Mutating a nanobody against bacterioferritin

Our target was bacterioferritin, with this sequence: MEKAKIIEALNKDRADELAAIIQYMGHHYMAEGMESPAVIEMFKSTAIDEMKHAEMLAERISYLGGEPTTQPSNIKRGGDLRKMIQDDLGSENAAIAQYKEHIKLCAEEGDPTSRTMLEGILSDEEGHADNWETTLGIKK

The starting nanobody, numbered sequentially like the target, was: QVQLVESGGGLVQAGGSLRLSCAASGSIKNALFVGWYRQAPGKQRELVAAIISDGTIFYADSVKGRFTLSRDNAKNTVYLQMNSLKPEDTAVYYCNVIGKGQYWGQGTQVTVSS

Folding the sequences together gives this model.
């Protein structure tokens, strides 16, 4: 196990989760008073899941002897409701791709605990993407 | 059930300081998310600063280095210290807490004159 490689990957994931929390909560605030109260609640509920993911990543990084990042990656915000949903779906799809890469890395480095954690997070992200695809009327 | 009351807003000259308070009627120690957002007339709401459950603090780029978010768990209060205020900071400021449920304040006006 090369802990430094795993810590670096998990911190990239954490930076993206911090960005997602802020982006999705930003969209939740901005969407108030727009159409579809259910969509407004989906921004919040999705952000809450990302809060849990960010905490799980921080705990694992610390266990491995790393320092959890406090710096979010890039955040998208603004536009109409459709743009906000499209931006969030884009963020979910990017996260899905990156978690798949990091799951492979954890397997290669012999860290089954990190691998299993990331597989759980990946399942949540696929659920988020499916919800937004359904909301936009896009089928896979 | 948690109620939030914002205070500390007012009129201040550019370059001045204000400290906003958000007093909660119940414990905020284990909140998942505590955020301040603001809305200027005719503008979309924007997130200004937030504390996440693990203690991580986020600041919007427009306020980094000028605003400081803190909390006092014994008083169930969240503070936003706003220094070096600019006319662009003029807005109604709201706090939001997510814990067992989601709770909103009713807002406090901040006006920064040039």
């Amino acid at each position: 196990m090369e802990k430094a490689k795993i810590i670096e990957a998990l911190n990239k994931d954490r930076a993206d989760e911090l960005a997602a929390i802020i982006q999705y909560m930003g969209h939740h605030y901005m969407a108030e008073g727009m159409e579809s109260p259910a969509v407004i609640e989906m921004f919040k509920s999705t952000a809450i899941d990302e809060m849990k993911h960010a905490e799980m990543l921080a705990e694992r990084i610390s266990y491995l002897g790393g320092e959890p990042t406090t710096q979010p990656s890039n955040i998208k915000r603004g536009g109409d409701l459709r743009k906000m949903i499209q931006d969030d779906l884009g963020s979910e799809n990017a996260a899905i791709a990156q978690y798949k890469e990091h799951i492979k890395l954890c397997a290669e480095e012999g860290d089954p605990t990190s691998r299993t954690m990331l597989e759980g997070i990946l399942s949540d992200e696929e659920g988020h993407a499916d919800n937004w695809e359904t909301t936009l009327g896009i089928k896979k | 059930q948690v109620q939030l009351v914002e205070s500390g807003g007012g009129l201040v000259q550019a370059g001045g300081s204000l400290r906003l308070s958000c007093a909660a009627s119940g414990s905020i120690k284990n909140a998942l998310f505590v955020g301040w957002y603001r809305q200027a007339p005719g503008k979309q709401r924007e997130l200004v600063a937030a504390i996440i459950s693990d203690g991580t603090i986020f600041y919007a780029d427009s306020v980094k280095g000028r605003f400081t978010l803190s909390r006092d768990n014994a008083k169930n209060t969240v503070y936003l210290q706003m220094n070096s205020l600019k006319p662009e900071d003029t807005a109604v400021y709201y706090c939001n807490v997510i814990g067992k449920g989601q709770y909103w304040g009713q807002g406090t006006q901040v006006t920064v004159s040039s």

Nothing here was measured experimentally; all structures and binding effects were computational predictions.

The first design made two mutations in the nanobody, T56->D and N96->L. In CDR2, T56 had hydrogen-bonded to target R14 and rested against L18 and T70, while N96 in CDR3 had hydrogen-bonded to target Y29. The predicted effect on affinity was strongly detrimental. No reliable complex emerged, so we can only infer causes: aspartate brought charge beside a greasy leucine, and L96 could not replace the hydrogen bond.

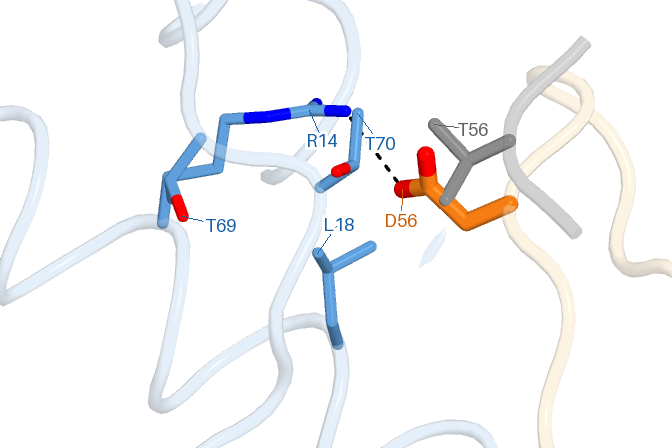
T56->D near target R14, L18 and T70, with the old side chain gray, the new one orange and target residues blue. Throughout, dashed lines are the polar contacts of just the one model drawn; the discussion ignores those that don't recur across predictions.

Next came I52->Y and S53->N in CDR2, where I52 had leaned on target I21 and S53 had grazed target E55. These mutations were predicted to make the nanobody bind much worse than the parent, our best design so far. Its placement became uncertain, perhaps because tyrosine was too bulky for the space beside I21.

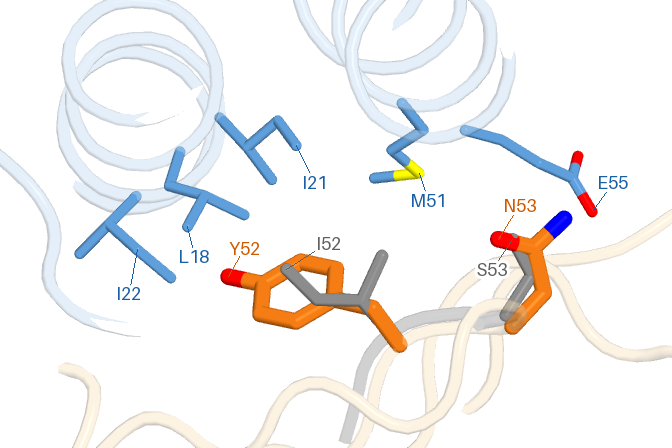
I52->Y and S53->N, overlaid on the parent's pose near target I21 and E55.

L32->R and F58->I changed a CDR1 leucine that had brushed target I48 and M51, and a CDR2 ring that had covered target I22, P72 and I75. Predicted binding under this pair was severely impaired, with no dependable pose. Isoleucine was still hydrophobic, but may have been too small to span that patch.

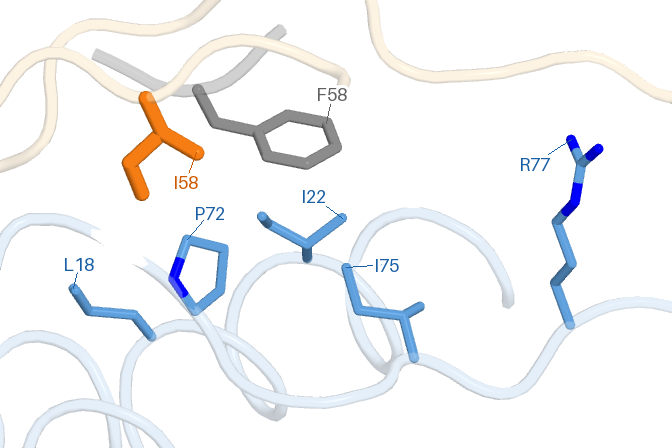
F58->I beside target I22, P72 and I75.

Another design combined F58->L with N96->L, replacing the ring over target I22, P72 and I75 and the hydrogen-bond partner of target Y29. The expected effect on affinity was very harmful, and the docking was unresolved. Either loss could have been responsible, since leucine offered neither a flat face nor a polar group.

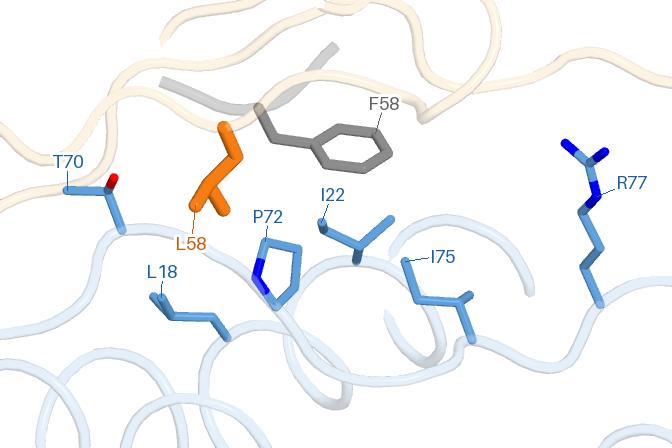
F58->L near target I22, P72 and I75.

Then we had F33->M and I98->N. F33 in CDR1 had nestled against target I21, M25 and M51, and I98 in CDR3 against target M25, K44 and I48. The pair made the nanobody bind far worse in the prediction, leaving no trustworthy interface. A flexible methionine and a polar asparagine plausibly weakened hydrophobic packing around M25.

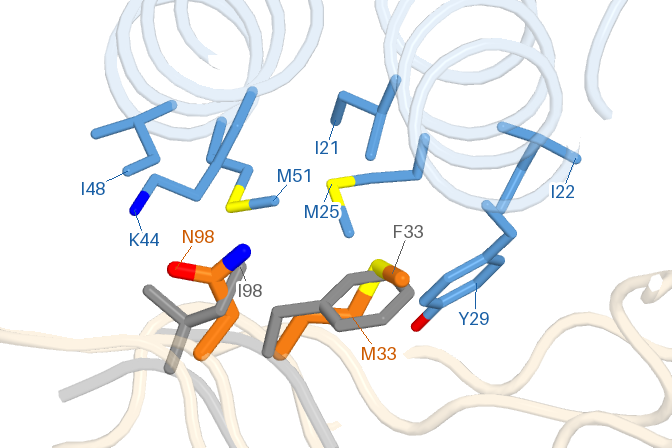
F33->M and I98->N, overlaid on the parent's pose around target I21, M25, I48 and M51.

I98->N also appeared with Q102->Y, both in CDR3. I98 had touched target M25, K44 and I48, and Q102 had hydrogen-bonded to target H28 and K44. Modelled binding was badly impaired, and the complex was poorly defined. The loop may have lost both a hydrophobic anchor and its hydrogen-bond geometry.

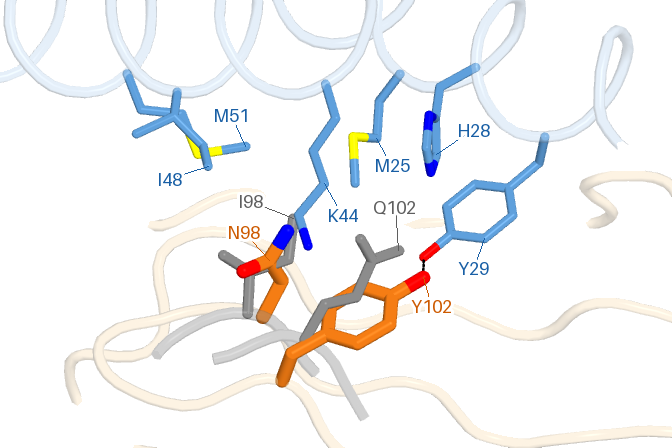
I98->N and Q102->Y near target M25, H28, K44 and I48.

The following design carried V34->I and T56->V. V34 in CDR1 had made no lasting target contact, whereas T56 had hydrogen-bonded to target R14 and lain against L18 and T70. The predicted effect on affinity was strongly beneficial, and this became the parent.

V56 kept the packing but gave up the hydrogen bond, and framework Q44 lost touch with target M30. Valine has threonine's shape with a methyl in place of the hydroxyl, which may have suited L18 better. I34 still had no stable target contact, but could have helped from within the fold, so we cannot credit either mutation alone.

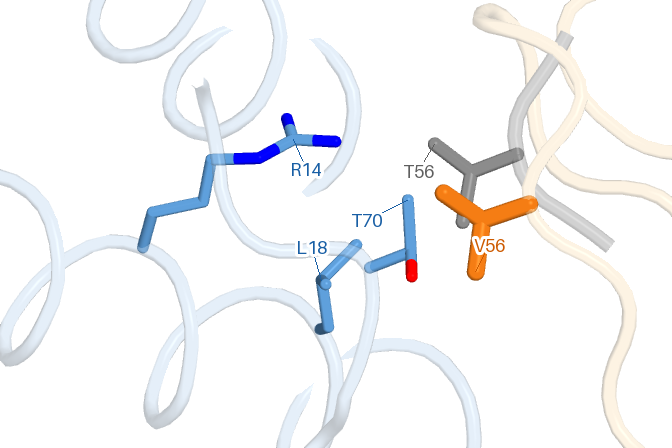
T56->V beside target R14, L18 and T70.

On that parent, L32->P and F58->L replaced a light touch on target I48, M51 and E55 and the ring against target I22 and I75. They were predicted to make it bind much worse, with no credible pose. Proline might have distorted CDR1, and position 58 had again lost its aromatic surface.

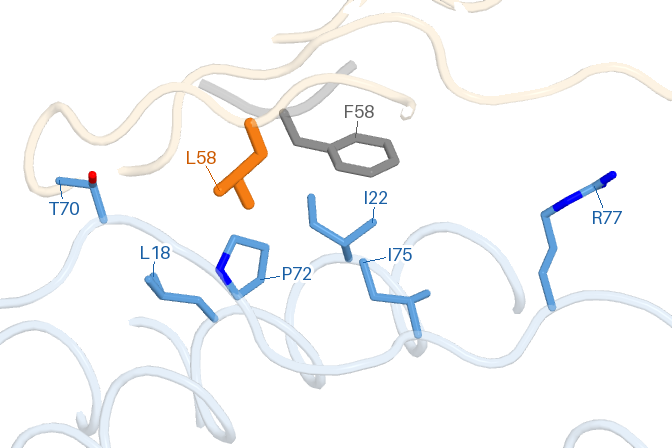
F58->L near target I22 and I75.

G35->E and V56->K introduced charges where a CDR1 glycine had skimmed target Y29 and the valine had met target L18 and T70. Computed binding was greatly impaired, and the nanobody could not be placed reliably. Glutamate may have lacked room, while lysine risked repulsion from target R14.

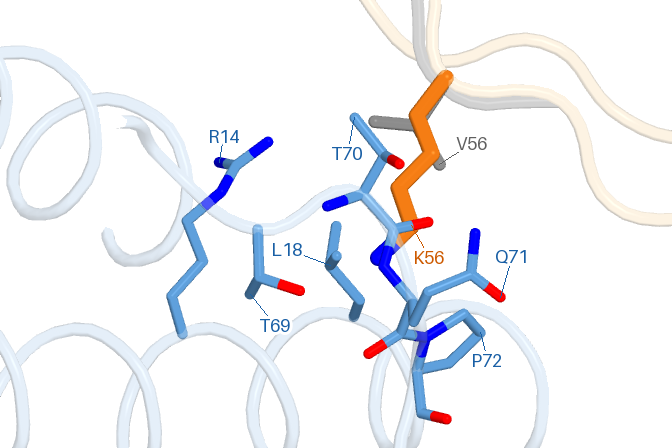
V56->K, overlaid on the parent's pose near target R14, L18 and T70.

We then saw S53->Y with F58->M. In this parent, S53 had hydrogen-bonded to target E55, and F58 had rested on target I22 and I75. The expected effect on affinity was heavily detrimental, and the pose was in doubt. Tyrosine could have crowded the target helix, and methionine lacked the ring's rigid breadth.

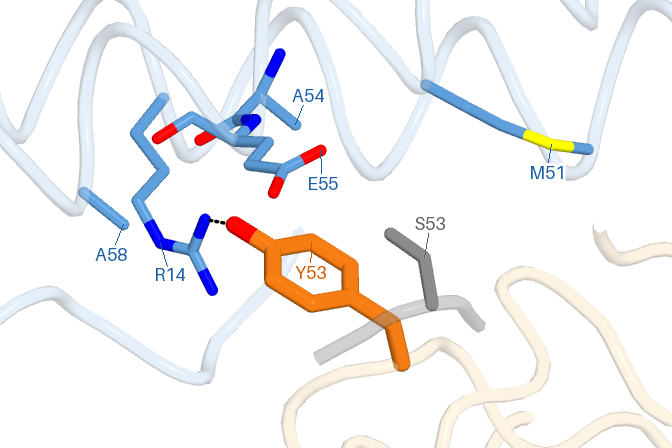
S53->Y beside target M51, A54 and E55.

V56->L and Q102->N altered the contact with target L18 and T70 and the hydrogen bonds to target H28 and K44. Together they made the nanobody bind far worse in the model, without a convincing complex. Both were chemically conservative, but leucine branches differently from valine, and asparagine may have been too short to reach.

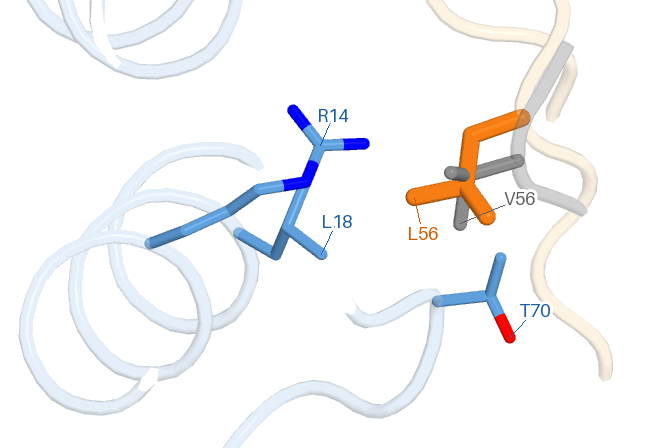
V56->L beside target R14, L18 and T70.

In the design with F33->I and D54->G, the old ring had touched target I21, M25, Y29 and M51, and the CDR2 aspartate had formed a salt bridge with target R14. Predicted binding was sharply impaired, and no firm arrangement emerged. Less hydrophobic coverage, the missing charge, or both could explain it.

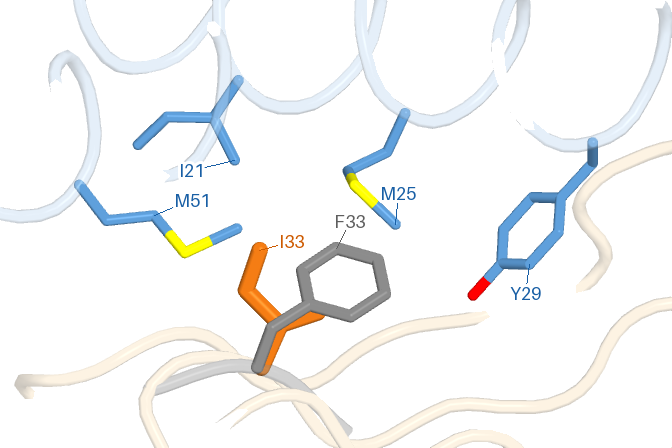
F33->I, overlaid on the parent's pose among target I21, M25, Y29 and M51.

V56->Y and F58->L swapped sizes along CDR2, where valine had contacted target L18 and T70 and phenylalanine target I22 and I75. The computed effect on affinity was very unfavorable, and the binding mode was unclear. A ring at 56 apparently could not substitute for one at 58.

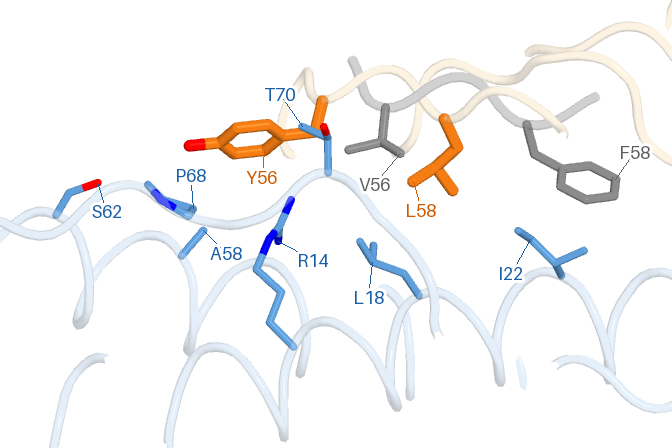
V56->Y and F58->L near target L18, I22 and T70.

L32->R was then paired with F58->N, replacing glancing contacts with target I48, M51 and E55 and the packing against target I22 and I75. This was expected to make the nanobody bind much worse, and it gave no reliable pose. A small polar group facing two isoleucines seemed a sufficient explanation, leaving arginine's own effect unknown.

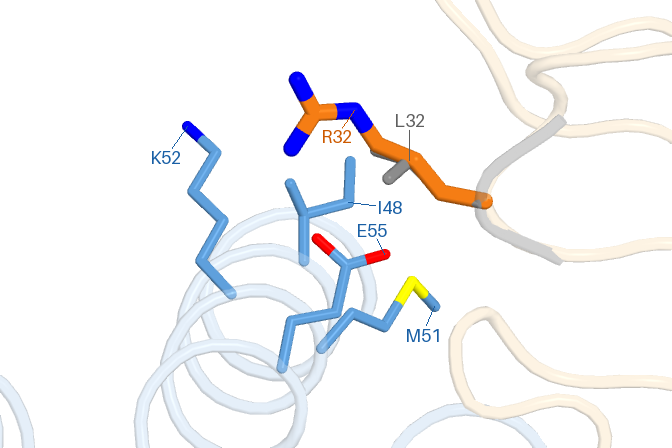
L32->R, overlaid on the parent's pose near target I48, M51 and E55.

V56->I and F58->V changed the residues lying on target L18 and T70 and on target I22 and I75, respectively. Modelled binding under these mutations was severely impaired, with the placement unsettled. Both sites stayed hydrophobic, which suggested that size and shape mattered too.

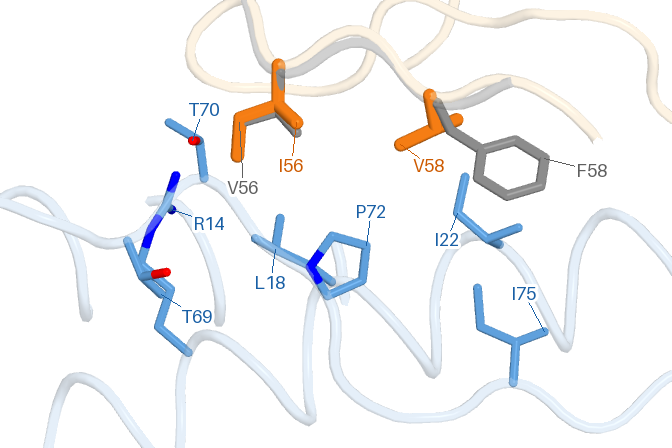
V56->I and F58->V near target L18, I22, T70 and I75.

With I52->P and S53->L, the design replaced an isoleucine against target I21 and I22 and the serine bonded to target E55. The predicted effect on affinity was strongly detrimental, and the interface could not be trusted. Proline may have bent CDR2 while removing packing, obscuring whatever leucine did.

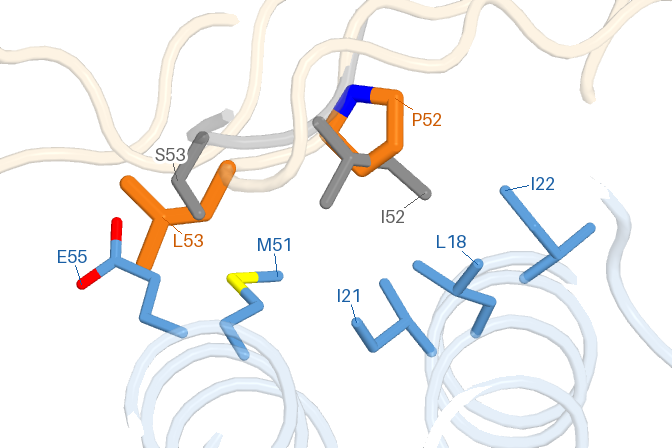
I52->P and S53->L, overlaid on the parent's pose near target I21, I22 and E55.

Next were L32->K and F58->W. The leucine had only grazed target I48, M51 and E55, and the phenylalanine had sat on target I22 and I75. These mutations were predicted to make the nanobody bind better, and both went forward in the new parent.

K32 lay along target M51 and formed a salt bridge with E55, while W58 kept the old contacts and reached target R77. In the framework, Q44 regained target M30 and L47 lost target I22. Lysine's hydrocarbon stem and charged tip seemed suited to a methionine beside a glutamate, and tryptophan offered a broader ring, though their contributions were not separated. The earlier arginine at 32 had always accompanied loss of the ring at 58, so it had said little about positive charge there.

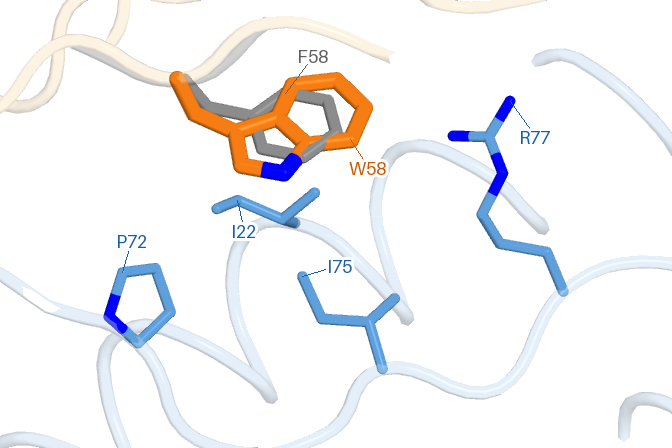
F58->W beside target I22, I75 and R77.

On that parent came S53->V and D54->E, replacing the hydrogen bond to target E55 and the aspartate paired with target R14. Predicted binding under this pair was improved, and both mutations were kept.

V53 pressed against target M51 and E55. E54 preserved the salt bridge and added packing on target E55 and A58, although it came close to the like charge of E55. The extra packing may have outweighed that repulsion and the lost hydrogen bond. Compact valine perhaps fitted where leucine and tyrosine had not, but each had come with another mutation.

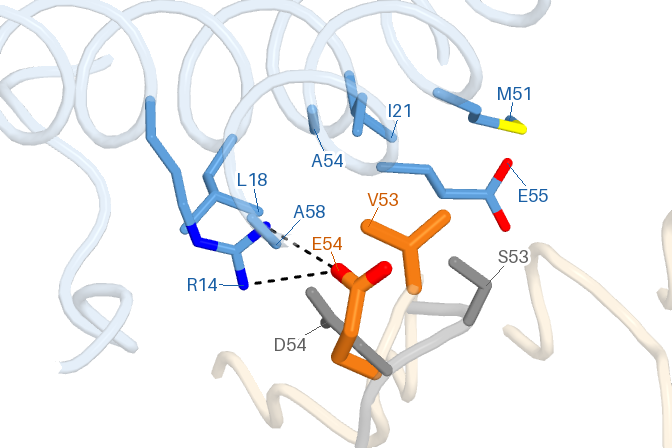
S53->V and D54->E near target R14, M51, E55 and A58.

That design was the best overall, with a confidently modelled interface and far better predicted binding than the start. It carried L32->K, V34->I, S53->V, D54->E, T56->V and F58->W: QVQLVESGGGLVQAGGSLRLSCAASGSIKNAKFIGWYRQAPGKQRELVAAIIVEGVIWYADSVKGRFTLSRDNAKNTVYLQMNSLKPEDTAVYYCNVIGKGQYWGQGTQVTVSS

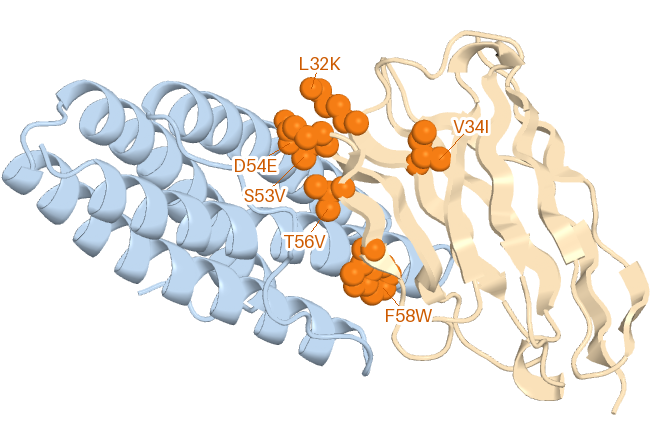
The final complex, with the target pale blue, the nanobody pale orange and side chains differing from the start as orange spheres.

So what did this target want from a binder? The predictions favored close hydrophobic coverage of its helices: nanobody F33 over target I21, M25 and M51, I52 over L18, I21 and I22, and I98 over M25, K44 and I48. They favored a large aromatic at 58 against target I22 and I75, compact valines at 53 and 56, and isoleucine at 34, away from the target.

Around that core, they favored matched polar groups: nanobody K32 for target E55, an acid at 54 for target R14, and Q102 for target H28 and K44. The framework contributed too in the final model, with Y37, R45 and W104 against target Y29, and E46 and the L47 backbone engaging target R77.

The predictions argued against losing the rings at 33 or 58, making 98 polar, or putting charge or extra bulk at 56. They also disfavored designs with proline at 32 or 52, glutamate at 35, tyrosine at 52 or 53, or leucine at 96. Because every mutation came with a partner, these were warnings about pairs, and the safest reading was to keep the predicted hydrophobic anchors and extend contacts at their edges.